# Varying an antibody Fv against a bacterial CRM domain-containing protein

Target, a bacterial CRM domain-containing protein (possibly just one domain of it): MYEFPLTGAQRTFLRGLGQRLEPALKVGKGGLTPAFYSELQKQLRAHELVKLRFLGVERDERASLCDEIADQGRCVCVGSVGHTALFYRQNPEPAERSIALP

Starting antibody Fv: VH: QVQLVQSGAEVKKPGASVKVSCKASGYDFKFDDIHWVRQAPGQGLEWIGYISMYTGRTYYNQKFKNRVTMTRDTSTSTAYMELSRLRSEDTAVYYCARTKPYRGPEDAAFSIWGQGTTLTVSS VL: DIQMTQSPSSLSASVGDRVTITCKASQSLIAAGVNLLNWYQQKPGKAPKLLIYAASSLHSGVPSRFSGSGSGTDFTLTISPVQAEDFATYYCQQPYGDPITFGAGTKLELK

Computed backbone of the complex, before any changes:
Amino acid sequence: MYEFPLTGAQRTFLRGLGQRLEPALKVGKGGLTPAFYSELQKQLRAHELVKLRFLGVERDERASLCDEIADQGRCVCVGSVGHTALFYRQNPEPAERSIALP
Amino acid sequence: QVQLVQSGAEVKKPGASVKVSCKASGYDFKFDDIHWVRQAPGQGLEWIGYISMYTGRTYYNQKFKNRVTMTRDTSTSTAYMELSRLRSEDTAVYYCARTKPYRGPEDAAFSIWGQGTTLTVSS
Amino acid sequence: DIQMTQSPSSLSASVGDRVTITCKASQSLIAAGVNLLNWYQQKPGKAPKLLIYAASSLHSGVPSRFSGSGSGTDFTLTISPVQAEDFATYYCQQPYGDPITFGAGTKLELK
């Protein structure tokens, strides 16, 4: 399990940044594949905050998928709106970070 | 010792169901995925699907989705696969295998397998 | 579905030989610069055993006489020199897509 505690203020800040993001990845009814996770890791390294779009996925199924993606993809789900969700992982090297958390 | 231990051999008639168990030990598998793969006599390997031990979500090969049910019991670290409406072509060895949360391509490989459960379906 | 075509279906070799086994995928297996292609060894009555992941990376504990190469759609497993314990069936596997699929296998037999 990936753990990176975020305060409510930090979550709100990240969700605010995420409002303007275009989805970088799509998740459908086909399982979460290693190809998906490889691309997720690349996006998280490059941008730290990544938006996903769900395709043909029911509301309760989306919540379950967000939990699985956070665990399997080693990142934090900071929120979801409609058919999108936001995932965050801070780069461990400070010089490589693109987002300054409040 | 990290291992997957499966339930014993089964003999079934066509139309019946079978439920195979796969118990994990020596490691906390609650964040892993458990895959099921079968092998008919003298044939290759066929992926059936997987269950997330963490969320309980299932992902089935479409070939099996109307006949297979995968469940898990987190308190015993055990995954189950049930196959219904059995036919003679379901005669095979059924393996479970695990994958870890993805950090890199090694985690996409099946590095730990159960010993296999032989299913014979005959009239 | 991604089809995985292995060849040959069987081959005979002597201890000390160099053998090659090929695997061809019906589409590219590259995701974020990584080839998602695995190789397994299986002996009769036993579960498959992982040899190679990511097309060319040796799994822990696997002897260096096993090597993998290739990229995209075309992959090769090489065993050199073949040892007595290497007579088995070899499978390639793609974990790239849904469903996960395996090659039909290549049986390596003692000449």

The site spans the target's K29–T33 loop, the helical stretch from P34 to K42, and an acid-rich helical stretch from E61 to Q72, along with M1 and R74. Antibody residues are marked HC (heavy chain) or LC (light chain) and numbered sequentially along each chain. All structures and binding changes here are computed from predicted interfaces, and none is measured. Each step mutates the incumbent, the best design so far.

## 1. HC A108Y

HC A108 in CDR-H3 rests against target P34. What happens when it becomes tyrosine?

The mutation is predicted to diminish binding sharply, and the starting design stays. The variant cannot be placed reliably on the target, possibly because the space beside P34 is too tight for a ring.

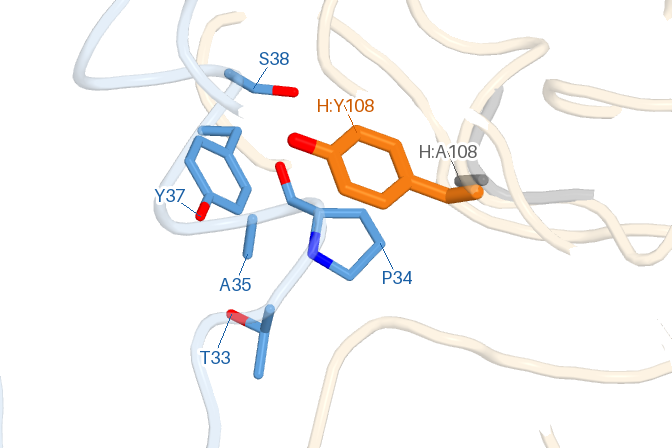
HC A108Y laid onto the earlier design's pose, with the old side chain gray, the new one orange, and target T33, P34, A35, Y37 and S38 blue. Dashes in these pictures mark polar contacts in a single prediction; some don't hold up in repeat predictions, and the text doesn't count them.

## 2. HC R57P

HC R57 in CDR-H2 forms a salt bridge with target E61 and lies against S64 and L65. How does proline fare here?

It is computed to be unfavorable, so arginine stays. No dependable bound structure emerges. Proline has neither the reach nor the charge for the salt bridge, which may explain the loss.

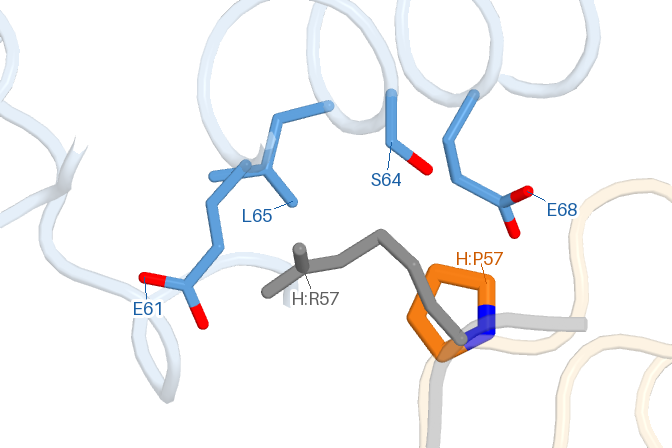
HC R57P beside target E61, S64, L65 and E68.

## 3. HC F31H

HC F31 in CDR-H1 touches target M1 and D71, while its backbone hydrogen-bonds to Q72. What does histidine do in its place?

A large boost in binding is predicted, and HC F31H joins the incumbent. Histidine keeps those contacts and adds a hydrogen bond to target D71. A polar ring probably suits this carboxylate better than a hydrocarbon ring does. Elsewhere, HC Y59 shifts its packing from target E68 to G30.

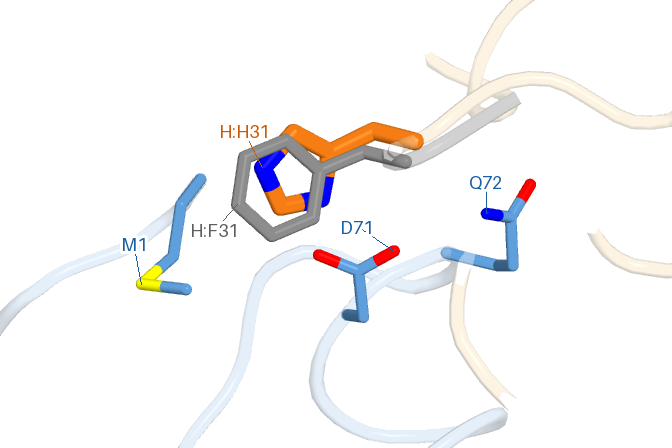
HC F31H with target M1, D71 and Q72.

## 4. LC Y96L

LC Y96 in CDR-L3 sits against target A35. What follows from a change to leucine?

The result is computed to be strongly unfavorable, and tyrosine is retained. The variant's position on the target is uncertain, so its contacts offer no explanation. The broad ring may provide packing or loop support that leucine cannot.

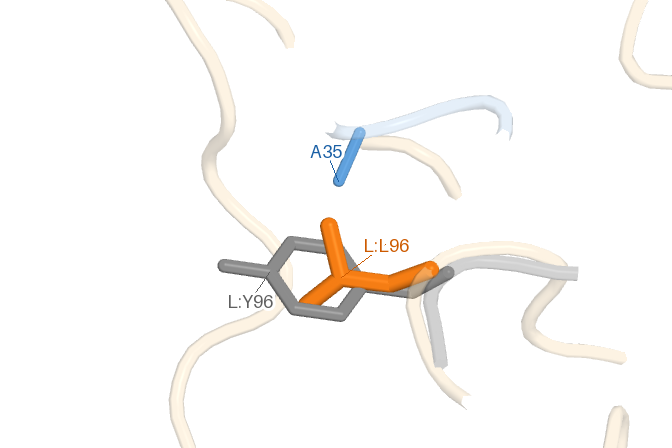
LC Y96L next to target A35.

## 5. HC Y54P

HC Y54 in CDR-H2 lies against target M1 and D71. How does the design respond to proline?

Binding is predicted to diminish greatly, leaving the incumbent in place. Proline only grazes target D71 and Q72. HC H31 loses its packing against target D71, HC Y59 leaves target G30, and LC D98 loses its hydrogen bond to target G31, although the LC A31 backbone gains one to target S38. Losing the aromatic ring and constraining the backbone may together unsettle the wider interface.

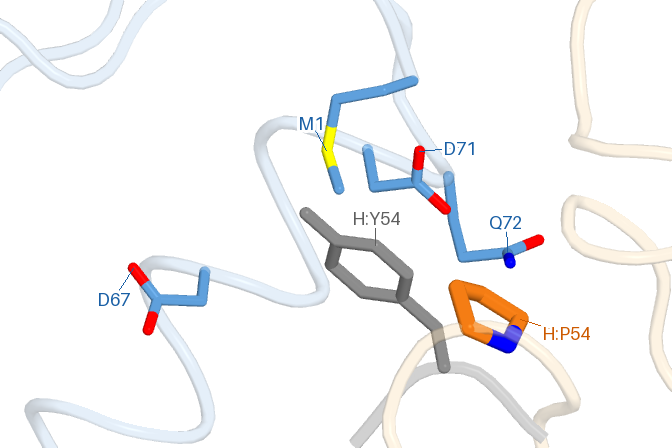
HC Y54P among target M1, D67, D71 and Q72.

## 6. HC D33L

HC D33 in CDR-H1 sits close to target E68, which is also negative. What is the effect of leucine?

This mutation is computed to be highly favorable and is carried forward. Leucine packs against target Q72, and the likely benefit is relief of charge repulsion combined with that packing. HC R57 now touches target E68, and new hydrogen bonds link HC Y59 to the target G31 backbone and the LC A31 backbone to target S38. HC Y50 gives up its bond to the target L32 backbone.

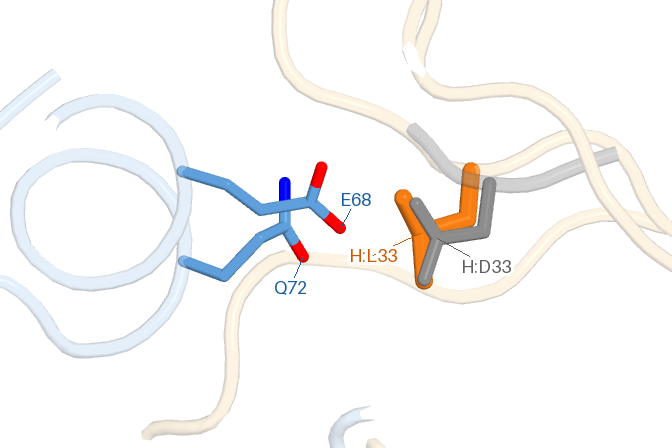
HC D33L with target E68 and Q72.

## 7. LC D98Y

LC D98 in CDR-L3 hydrogen-bonds to the backbone of target G31. How does tyrosine compare?

Tyrosine is predicted to boost binding, and the variant becomes the incumbent. The new residue lies along target G31, L32, T33 and P34 and hydrogen-bonds to the L32 backbone. A flat ring with a polar tip plausibly suits this glycine-rich loop, whose backbone is accessible. HC Y59 also trades its bond to target G31 for bonds to the K29 and G30 backbone, and LC Y96 gains a backbone-to-backbone bond with target A35.

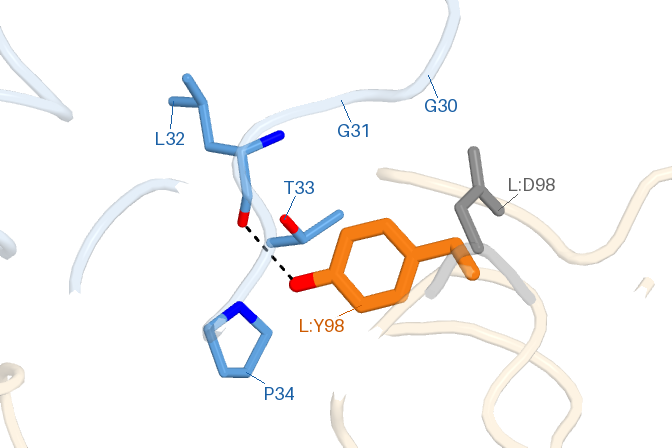
LC D98Y alongside target G30, G31, L32, T33 and P34.

## 8. LC L36Y

LC L36 in CDR-L1 contacts target P34 and A35. What comes of placing tyrosine here?

The change is computed to be unfavorable, so leucine remains. Tyrosine touches target P34 and S38 and hydrogen-bonds to S38. Meanwhile, HC T55 loses its hydrogen bond to target E68, and HC R57 loses its salt bridge to target E61 and its bond to S64. Accommodating the hydroxyl may shift the Fv at the heavy chain's expense.

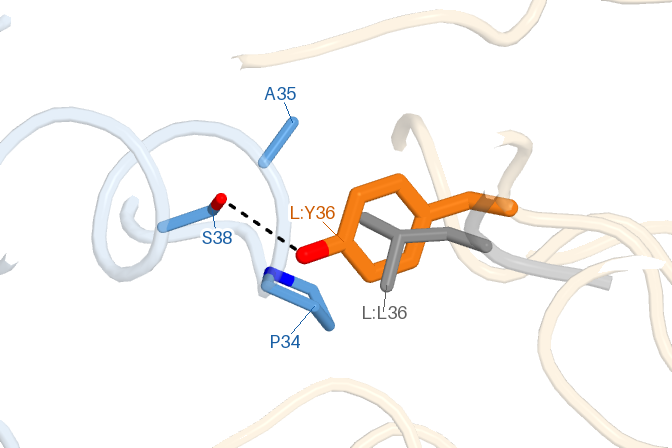
LC L36Y near target P34, A35 and S38.

## 9. HC Y102F

HC Y102 in CDR-H3 nestles against target P34, Y37, S38 and Q41 and shares a backbone-to-backbone hydrogen bond with Q72. What if phenylalanine replaces it, removing the hydroxyl?

Predicted binding is essentially unchanged, and the incumbent stands. Phenylalanine preserves these contacts and adds a hydrogen bond from its backbone to target R74. The ring and backbone appear to do most of the work.

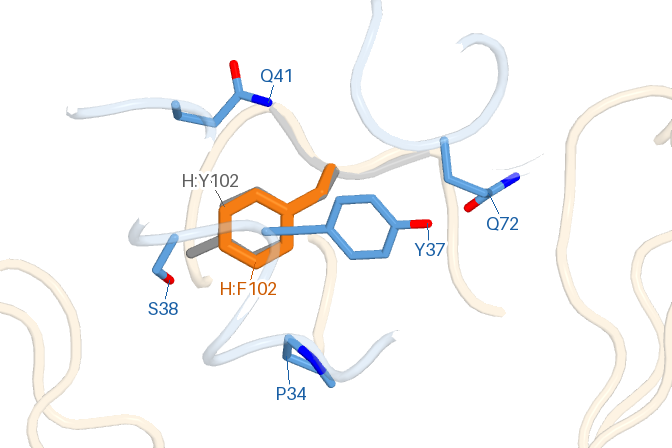
HC Y102F with target P34, Y37, S38, Q41 and Q72.

## 10. HC P101Q

HC P101 in CDR-H3 leans on target Q72. How does glutamine perform there?

The mutation is computed to be about neutral and is not adopted. Glutamine touches target Q72 and R74 and hydrogen-bonds to the D71 backbone. The cost of ordering and desolvating a flexible polar side chain may cancel the added contacts.

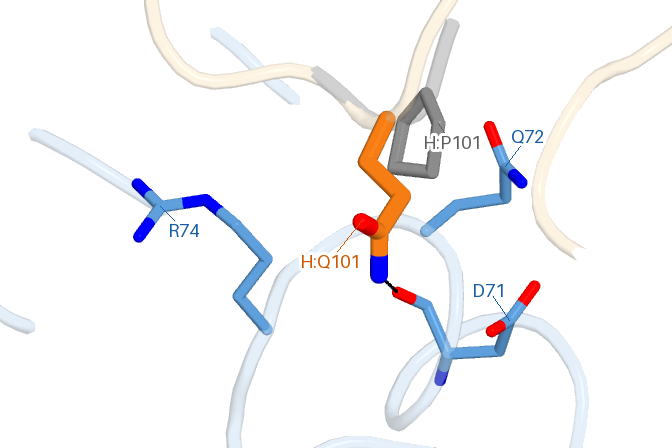
HC P101Q beside target D71, Q72 and R74.

## 11. LC A32T

LC A32 in CDR-L1 meets target S38, E39 and K42, and its backbone hydrogen-bonds to E39. What does threonine bring?

It makes little difference to predicted binding, so alanine stays. Threonine still touches target S38 and K42 and adds a hydrogen bond to S38. The E39 contacts disappear, as does the backbone bond between LC Y96 and target A35, suggesting an even trade.

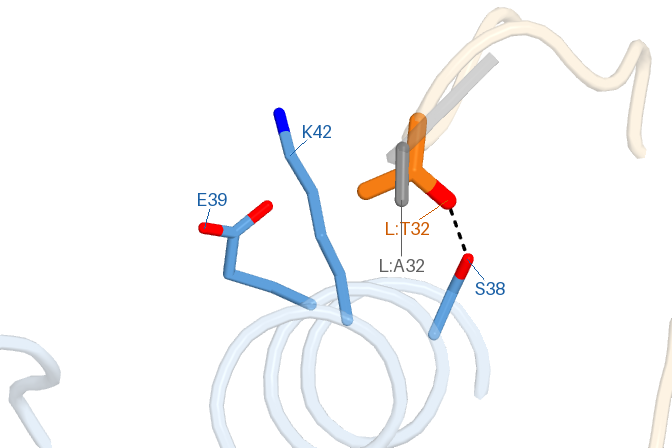
LC A32T with target S38, E39 and K42.

## 12. HC Y54F

In the incumbent, HC Y54 in CDR-H2 packs against target D71. What happens with phenylalanine?

Computed binding holds roughly level, and tyrosine is kept. Phenylalanine makes the same contact. Taken with step 5, this suggests that the hydroxyl is dispensable, while the ring, a non-proline backbone or both matter.

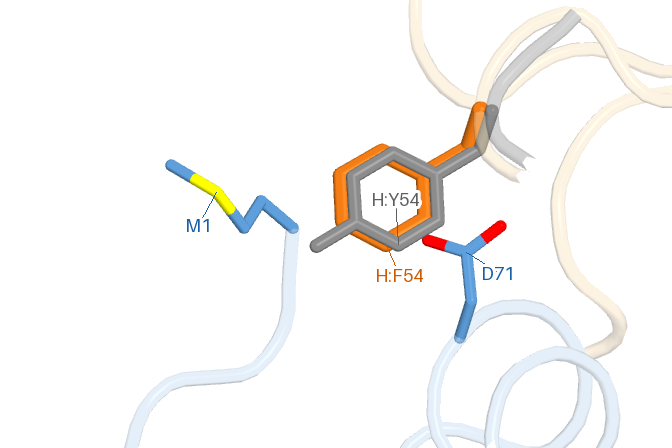
HC Y54F near target M1 and D71.

## 13. HC L33V

HC L33 in CDR-H1 touches target Q72. How does the shorter valine compare?

The two are predicted to bind about equally, so leucine stays. Valine also reaches target Q72. This supports the idea that the gain in step 6 comes from replacing an acid with a nonpolar group, whose exact shape matters less.

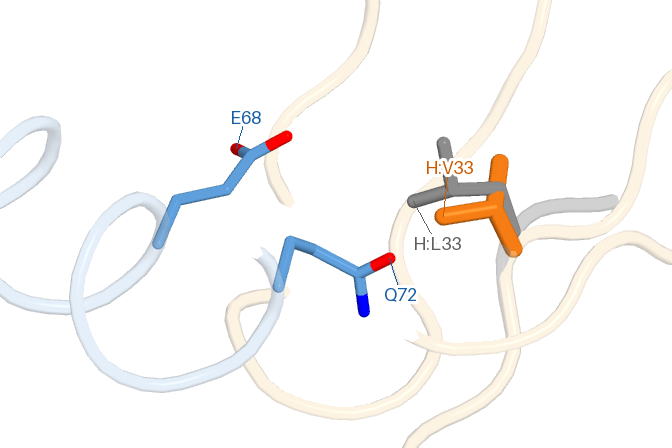
HC L33V beside target E68 and Q72.

## 14. LC L36F

LC L36 in CDR-L1 still rests on target P34 and A35. What is the effect of phenylalanine?

The computed effect is negligible, and the incumbent is unchanged. The ring keeps both contacts and reaches target S38. However, HC Y102 comes away from target P34, and the backbone bonds from LC A31 to target S38 and LC Y96 to target A35 are lost. Since a ring is tolerated, the hydroxyl is the likelier cause of the setback in step 8.

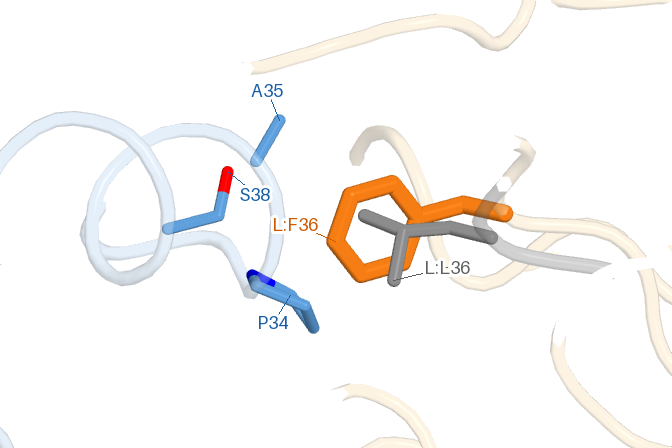
LC L36F with target P34, A35 and S38.

## 15. HC Y50N

HC Y50 in CDR-H2 now hydrogen-bonds to target E68. How does asparagine fare?

It is predicted to diminish binding, and tyrosine remains. Asparagine makes no lasting contact with the target, probably because it is too short. HC Y59 also loses its bonds to the target K29 and G30 backbone and its packing against G30, so HC Y50 may help position it.

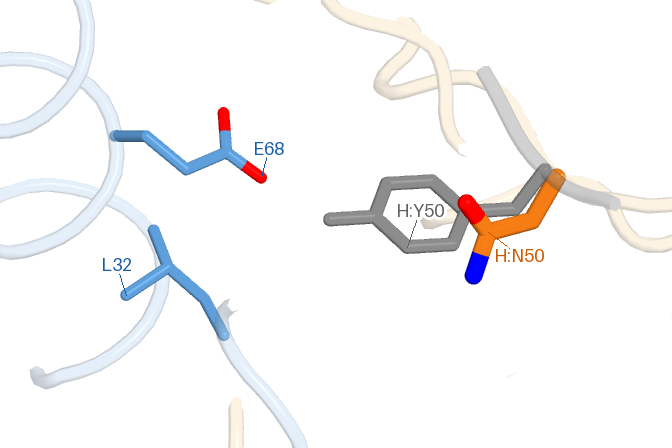
HC Y50N near target L32 and E68.

## The resulting design

The best design carries HC F31H + HC D33L + LC D98Y. Its interface is modelled with confidence, and it is predicted to bind far better than the start.

Its sequence is: VH: QVQLVQSGAEVKKPGASVKVSCKASGYDFKHDLIHWVRQAPGQGLEWIGYISMYTGRTYYNQKFKNRVTMTRDTSTSTAYMELSRLRSEDTAVYYCARTKPYRGPEDAAFSIWGQGTTLTVSS VL: DIQMTQSPSSLSASVGDRVTITCKASQSLIAAGVNLLNWYQQKPGKAPKLLIYAASSLHSGVPSRFSGSGSGTDFTLTISPVQAEDFATYYCQQPYGYPITFGAGTKLELK

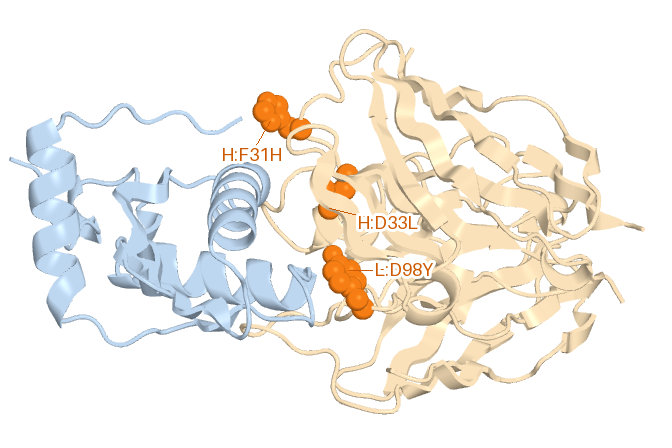
The whole final complex, with the target pale blue, the Fv pale orange and the side chains that differ from the start as orange spheres.

## What does this target want from a binder?

Along the target's acidic helix, the predictions favor hydrogen-bonding and positive side chains: histidine at HC 31 for target D71, tyrosine at HC 50 for target E68, and arginine at HC 57 for target E61 and E68. At HC 33 they favor a nonpolar residue, either leucine or valine.

Around the target's glycine-rich loop and the following helix, they favor aromatic packing, with tyrosine at LC 96 and LC 98 and either tyrosine or phenylalanine at HC 102. Either ring also serves at HC 54, against target D71. Beside target P34, alanine suits HC 108, and leucine or phenylalanine suits LC 36.

The predictions disfavor an acid at HC 33, proline at HC 54 or HC 57, tyrosine at HC 108 or LC 36, and the smaller replacements tried at HC 50 and LC 96. An added hydrogen bond is no guarantee of better predicted binding, especially when it displaces existing contacts.